# Fitting a nanobody to single-stranded DNA-binding protein

This site on single-stranded DNA-binding protein poses a mixed chemical problem: greasy side chains lie beside charged ones, and a binder must cover the former without stranding the latter away from water. Computation, not measurement, supplies every structure here and decides whether a change helps, harms or preserves binding.

Target: MNKVFMIGNLTKDPDLRSTGNGVSVCSFRIAVNRRFPNQAGERVSDFFDVVAWRQLADVCGKYLAKGRKVAVVGELQTRTYDAKDGTKRYVTEIIADDVEFLTPRNQDGGDGGFGGGYGGGRHQAPAAPAADGFADIEDDELPF

Starting nanobody: EVQLVESGGGLVQAGGSLRLSCVASGITGFISAMAWYRQPPGNERDWVATILTRFTFYADSVKGRFTVSRDNAKNTLYLQMNSLEPEDTATYYCWDFVREIWGQGTLVTVSS

This is the structural model for those sequences.
Amino acid sequence: MNKVFMIGNLTKDPDLRSTGNGVSVCSFRIAVNRRFPNQAGERVSDFFDVVAWRQLADVCGKYLAKGRKVAVVGELQTRTYDAKDGTKRYVTEIIADDVEFLTPRNQDGGDGGFGGGYGGGRHQAPAAPAADGFADIEDDELPF
Amino acid sequence: EVQLVESGGGLVQAGGSLRLSCVASGITGFISAMAWYRQPPGNERDWVATILTRFTFYADSVKGRFTVSRDNAKNTLYLQMNSLEPEDTATYYCWDFVREIWGQGTLVTVSS
């Protein structure tokens, strides 16, 4: 059995691409808060790479954006690639069977009358810190 | 002003059944991604079940015995609990993933 279910927020805009055969692929990363805070009382997030294919990729690329909350249902896959330095690298990704969008257009009580991209009723969003840089493959090394 | 209120808890003998309800009030639209958690005596809140639009998920300890469902017309989440065991004794809470709020809890006690 290989099945995962995760709920988290996108750390950046999704990356929608086509393969050489014209198949859509969409990659994104979600931040998932751990159950318990650390010793300093701070919430810690884990980061998971998600890959969607075909029609699901097109939907994700169209509707997702940084900070959006999603539920991802899928399975874990590992793959290998050769880095520029000749070493093999291992990457684990969630291959999505489904993605459910959990950020409503008009949030109840949380989306006050502010316009635009400064301050507002979104202060309950998860504290998803920027990734350390260890989680990303270099752009010119991406296998897709 | 958005509130979740659980009900349907009580005392039941092992092997029995209960149906819990969680009513959402003060919301615009419908409930969506929701979950049940439980806190046994002794201070741990554990995941029980989650309901999404197209999927339901259960903790291994309740799989096959509990069923989560919802009625969007009533903005109500349900947990049907069958074949109850003493280990199911806990305060049961509902959780709204979108609004990030807890209900106040309903106590379930399963006696042997």

Numbering is sequential along each chain, not by an antibody scheme. Each round makes replacements in the template, the best nanobody so far.

## Round 1: Thr54 and Ser57

Q: Do threonine in place of Arg54 and serine in place of Phe57 render the binder less effective?

A: Yes, far less, by prediction, so the template stays. In CDR2, Arg54 pairs with target Asp98, while Phe57 covers target Phe5 and Val73. The variant has no reliable pose, plausibly because it sacrifices both charge and nonpolar cover.

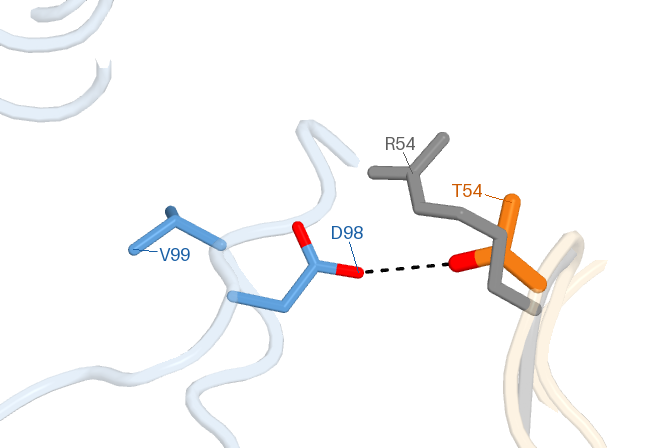
Threonine (orange) in place of Arg54 (gray), with target Asp98 and Val99 (blue). Here and below, any dashes link polar atoms that lie close in one sampled model; the text counts only contacts that most of the models share.

## Round 2: Pro32 and His99

Q: Is binding preserved with proline in place of Ser32 and histidine in place of Arg99?

A: Yes, predicted binding is essentially preserved, and the template stays. In CDR1, Pro32 gains contact with target Leu102, while position 99 in CDR3 remains disengaged. Binder Arg54 adds a backbone hydrogen bond to target Glu100, without evident benefit.

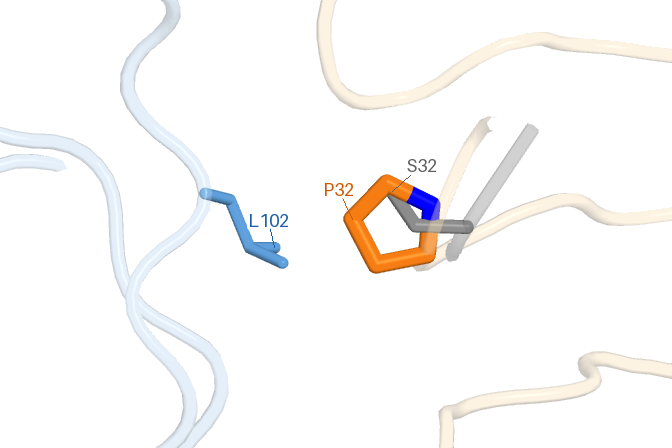
Proline in place of Ser32 by target Leu102, the old binder overlaid on the new pose.

## Round 3: Tyr53 and Tyr54

Q: Is the variant with tyrosine in place of both Thr53 and Arg54 a stronger binder than the template?

A: No, it is predicted to be far weaker, with no dependable placement. Thr53 hydrogen-bonds to target Glu100, and Arg54 pairs with target Asp98. Two bulky, neutral rings probably suit this acidic patch poorly.

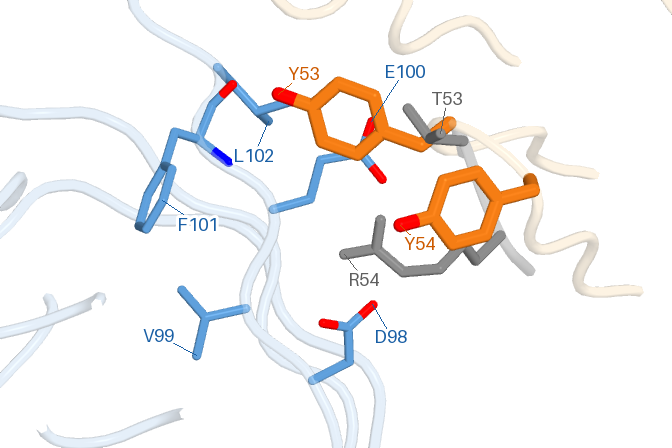
Tyrosines in place of Thr53 and Arg54, overlaid on the earlier pose near target Asp98 and Glu100.

## Round 4: Met33 and Tyr99

Q: In your view, do methionine in place of Ala33 and tyrosine in place of Arg99 make the binder stick better?

A: No, computed binding is much worse, and the pose is uncertain. Ala33 rests against target Leu102, whereas Arg99 has no steady partner. Methionine may crowd the interface, though its effect is not isolated.

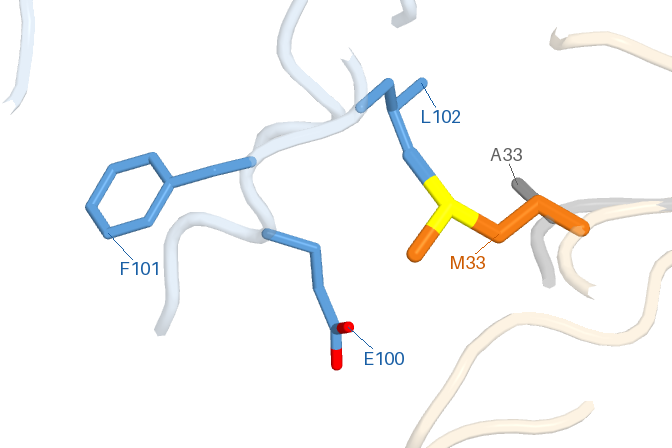
Methionine in place of Ala33, with target Glu100, Phe101 and Leu102.

## Round 5: Ser50 and Tyr97

Q: With serine in place of Thr50 and tyrosine in place of Phe97, does the nanobody bind less or more avidly?

A: Far less avidly, by prediction. Thr50 touches target Phe5; Phe97 touches target Ile7 and makes a backbone hydrogen bond to target Lys69. Without a trustworthy new pose, the cause is unclear.

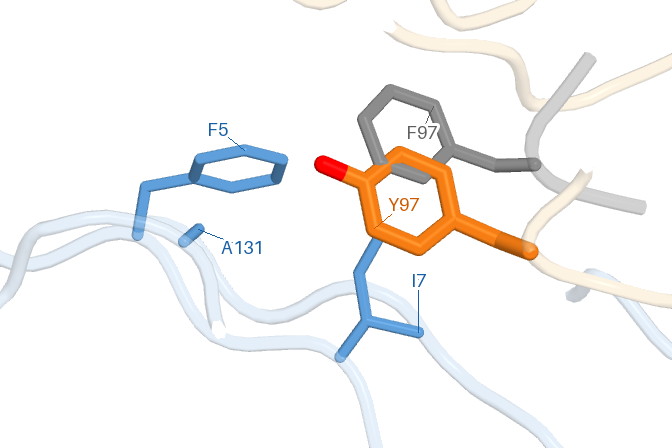
Tyrosine in place of Phe97, with target Phe5 and Ile7.

## Round 6: His55 and His99

Q: Is binding lost with histidine in place of both Phe55 and Arg99?

A: No, predicted binding improves, and both replacements enter the template. Phe55 lies against target Val73 and Asp98; His55 keeps the valine contact and hydrogen-bonds to the aspartate. In the shifted pose, binder Arg54 also engages target Glu100. A polar ring plausibly suits this boundary between grease and charge, although His99, still without a steady contact, may contribute indirectly.

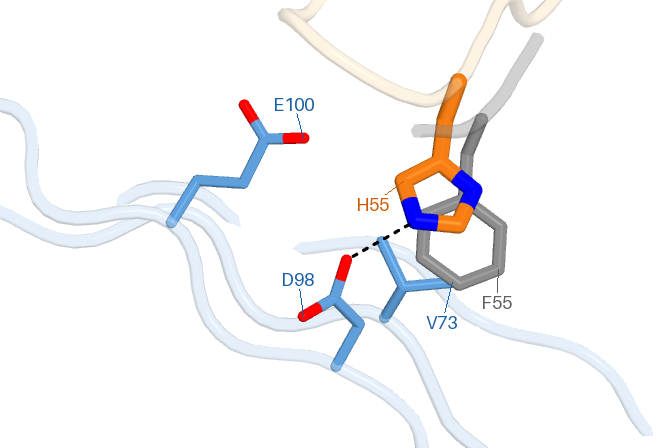
Histidine in place of Phe55, with target Val73, Asp98 and Glu100.

## Round 7: Tyr52 and Asn53

Q: Do tyrosine in place of Leu52 and asparagine in place of Thr53 render the binder less effective?

A: Yes, far less in the model, which finds no convincing pose. Leu52 fits against target Ala71 and Glu100, and Thr53 hydrogen-bonds to that glutamate. Tyrosine may fit this space poorly.

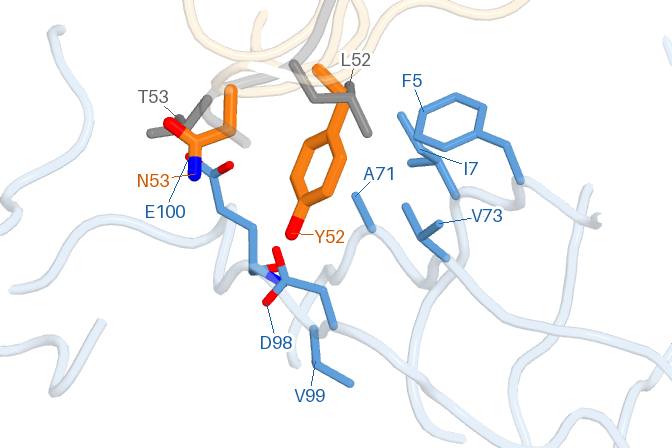
Tyrosine in place of Leu52 and asparagine in place of Thr53, with target Ala71 and Glu100.

## Round 8: Pro32 and Tyr97

Q: Is binding preserved with proline in place of Ser32 and tyrosine in place of Phe97?

A: Preserved and improved, by prediction; both join the template. Pro32 settles onto target Leu102, which serine only grazes, while binder Val98 eases away. Tyr97 keeps the contact with target Ile7 and regains the backbone hydrogen bond to target Lys69. Each replacement appears earlier without a gain, so the benefit seems to depend on context.

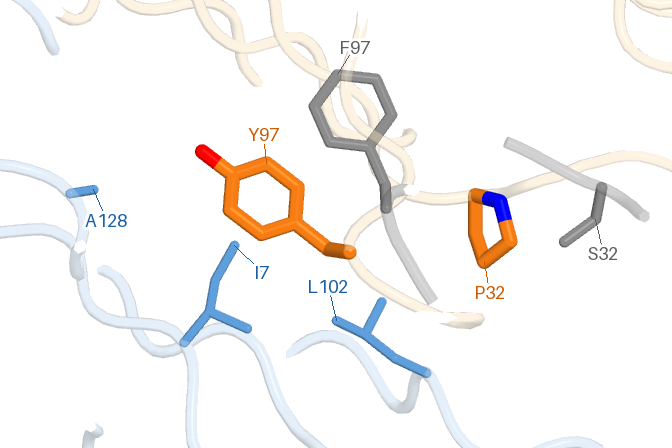
Tyrosine in place of Phe97 and proline in place of Ser32, with target Ile7 and Leu102.

## Round 9: Val50 and Trp58

Q: Is the variant with valine in place of Thr50 and tryptophan in place of Tyr58 a stronger binder?

A: No, it is modelled as weaker. Position 50 still touches target Phe5, and position 58 still lacks a steady partner. The pose shifts, costing framework Arg45 its backbone hydrogen bond to target Arg35, which may explain the decline.

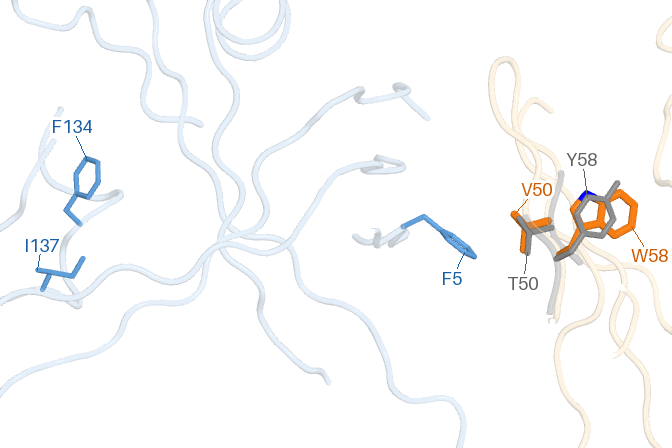
Valine in place of Thr50 and tryptophan in place of Tyr58, with target Phe5, Phe134 and Ile137.

## Round 10: Val57 and Ile98

Q: Would you say valine in place of Phe57 and isoleucine in place of Val98 make the binder stick better?

A: No, predicted binding worsens. Ile98 firms up contact with target Leu102 and Pro104, but Val57 misses target Val73. Binder Trp47 and Thr50 leave target Phe5 as His55 reaches it, and Arg54 loses its salt bridge to target Glu100. The losses apparently dominate.

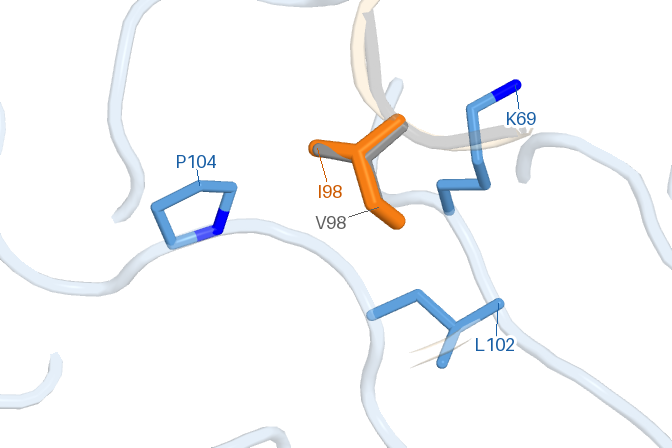
Isoleucine in place of Val98 by target Leu102 and Pro104, the old binder overlaid on the new pose.

## Round 11: Tyr32 and Leu98

Q: With tyrosine in place of Pro32 and leucine in place of Val98, is binding less or more avid?

A: Less avid, as computed. Tyr32 gives up proline's contact with target Leu102, while Leu98, like valine, only brushes the target. That uncompensated loss is a likely cause.

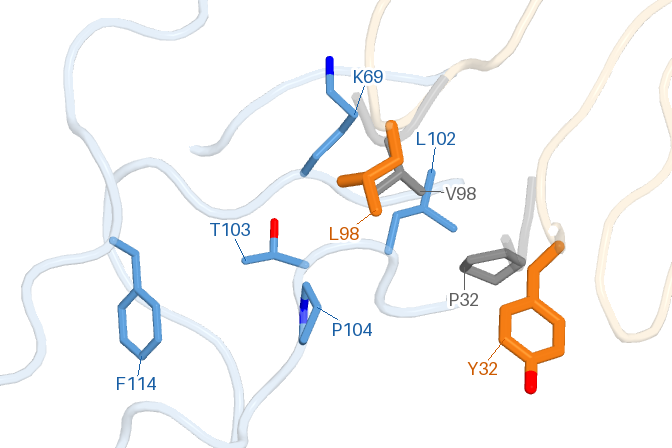
Leucine in place of Val98 and tyrosine in place of Pro32, with target Leu102 and Pro104.

## Round 12: Pro52 and Asp56

Q: Is binding lost with proline in place of Leu52 and aspartate in place of Thr56?

A: Yes, predicted binding declines sharply. Pro52 keeps leucine's partners and adds target Phe5, which binder Trp47 leaves; position 56 stays disengaged. These contacts hardly explain the drop. Proline might strain CDR2, or aspartate might repel the target's acids.

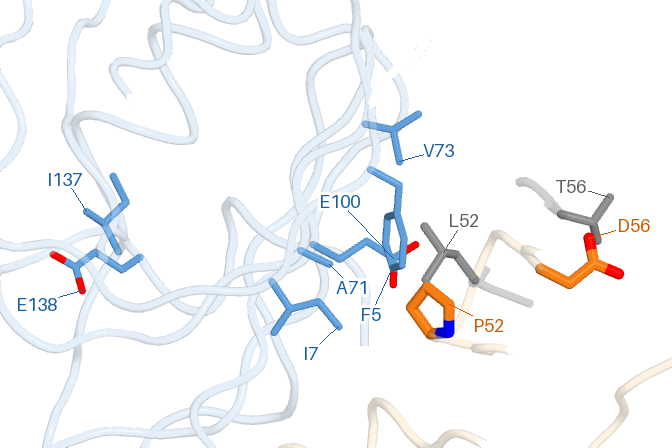
Proline in place of Leu52 and aspartate in place of Thr56, with target Phe5, Ala71 and Glu100.

## Round 13: Val53 and Gly97

Q: Do valine in place of Thr53 and glycine in place of Tyr97 render the binder less effective?

A: No, about equally effective by prediction, and the template stays. Val53 keeps the backbone hydrogen bond to target Glu100 and trades the side-chain one for packing. Gly97 largely releases target Ile7 and Lys69. Perhaps in compensation, binder Trp95 reaches that isoleucine and binder Glu100 hydrogen-bonds to target Asn33.

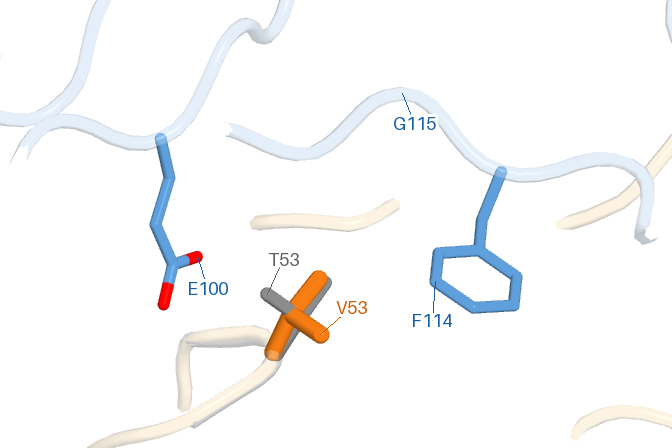
Valine in place of Thr53 by target Glu100, the old binder overlaid on the new pose.

## Round 14: Val52 and Arg100

Q: Is binding preserved with valine in place of Leu52 and arginine in place of binder Glu100?

A: No, computed binding is greatly reduced, with no clear pose. Leu52 contacts target Ala71 and Glu100, while the binder's glutamate pairs with target Lys69. Valine may fit less well, and arginine probably repels the lysine.

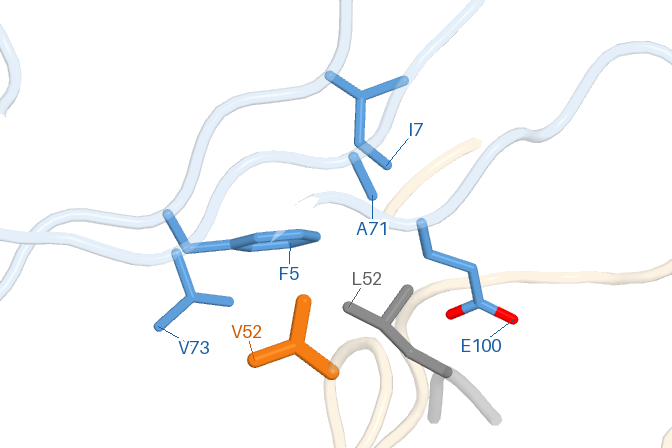
Valine in place of Leu52, with target Ala71 and Glu100.

## Round 15: Leu55 and Met57

Q: Is the variant with leucine in place of His55 and methionine in place of Phe57 a stronger binder?

A: No, it is modelled as far weaker. Both positions lose target Val73, and Leu55 touches target Asp98 without hydrogen-bonding to it. Framework and CDR3 contacts also slip, apparently outweighing a new backbone hydrogen bond to target Glu100.

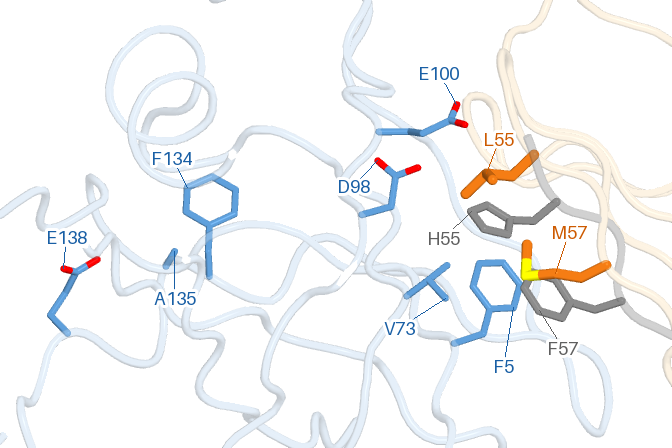
Leucine in place of His55 and methionine in place of Phe57, with target Phe5, Val73 and Asp98.

## Round 16: Phe54 and Leu57

Q: Do you think phenylalanine in place of Arg54 and leucine in place of Phe57 make the binder stick better?

A: No, predicted binding is far worse. Phe54 still contacts target Glu100 but forfeits salt bridges to it and target Asp98, plus a hydrogen bond to target Val99's backbone. Leu57 keeps target Phe5 but loses Val73. Both losses probably matter.

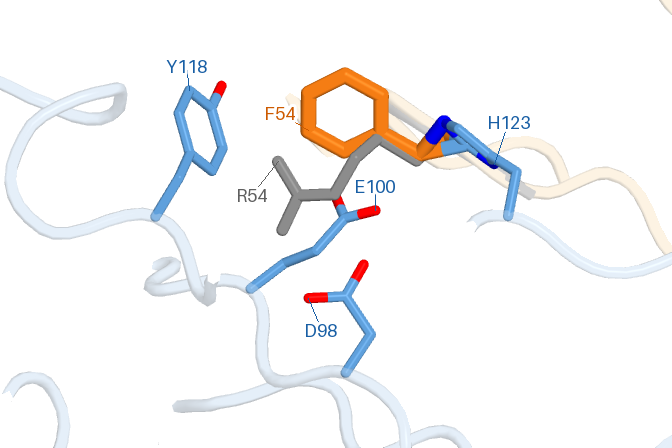
Phenylalanine in place of Arg54 by target Asp98 and Glu100, the old binder overlaid on the new pose.

## Round 17: Met32 and Tyr100

Q: With methionine in place of Pro32 and tyrosine in place of binder Glu100, is binding less or more avid?

A: Less avid, by prediction. Met32 still touches target Leu102. Tyr100 reduces the salt bridge with target Lys69 to a hydrogen bond, and binder Tyr97 loses its backbone bond there, suggesting that this lysine prefers an acidic partner.

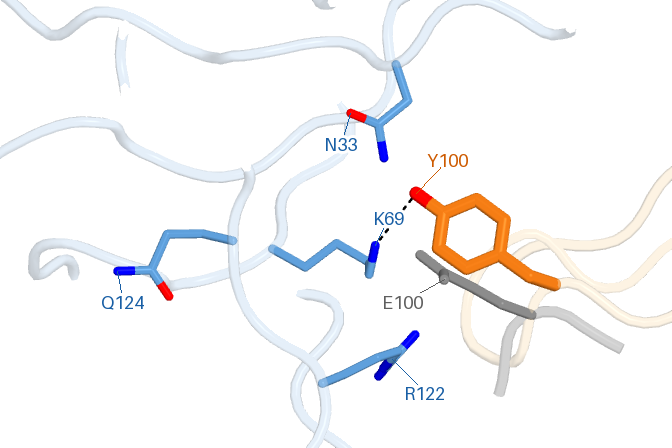
Tyrosine in place of binder Glu100, with target Asn33 and Lys69.

## Round 18: Thr54 and Ala95

Q: Is binding lost with threonine in place of Arg54 and alanine in place of Trp95?

A: Yes, computed binding declines. Thr54 hydrogen-bonds to target Asp98 and Glu100, probably a poor substitute for salt bridges. Binder Ala95 and Trp102 newly touch target Phe36, but framework Glu44 leaves it and Arg45 releases target Arg35.

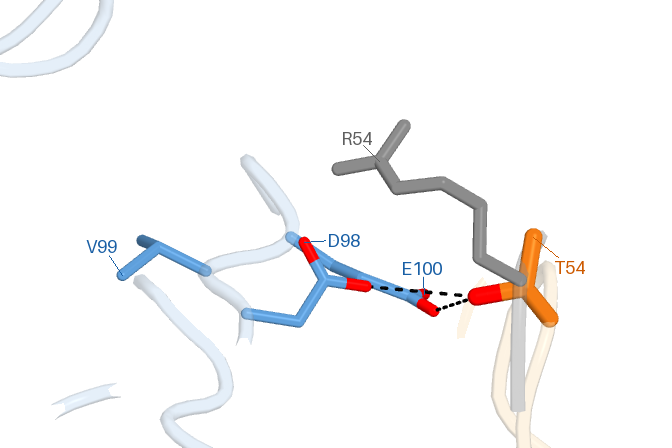
Threonine in place of Arg54, with target Asp98, Val99 and Glu100.

## What the target wants

The best design is the round 8 template, carrying Pro32, His55, Tyr97 and His99. It is predicted to bind far better than the start.

Final nanobody: EVQLVESGGGLVQAGGSLRLSCVASGITGFIPAMAWYRQPPGNERDWVATILTRHTFYADSVKGRFTVSRDNAKNTLYLQMNSLEPEDTATYYCWDYVHEIWGQGTLVTVSS

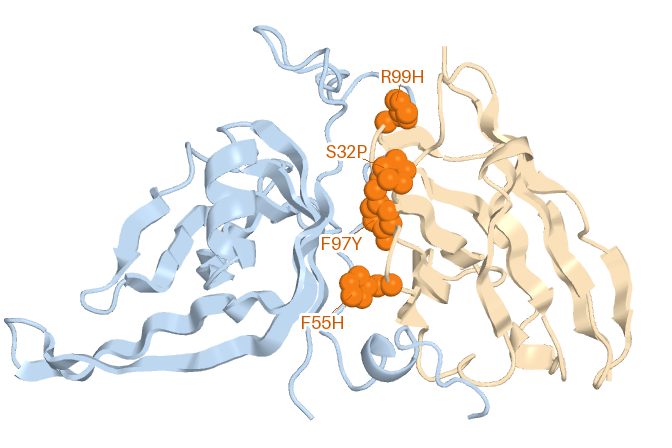
The final complex, target pale blue and binder pale orange, with side chains changed from the start as orange spheres.

The predictions favor a CDR2 that meets target Asp98 and Glu100 with positive Arg54, hydrogen-bonding His55 and a backbone bond from position 53. Beside them, Leu52 and aromatic Phe57, helped by Trp47 and Thr50, cover target Ala71, Val73 and Phe5. Elsewhere they favor compact Pro32 and Ala33 against target Leu102, an acid at binder position 100 for target Lys69, and framework acids at 44 and 46 for target Arg35. The side chains at 53 and 97 look more negotiable.

Because replacements come in pairs, these preferences are inferences. The predictions argue against removing the charge at 54 or 100, giving up the ring at 57, reshaping Leu52, or adding bulk at 32 and 33.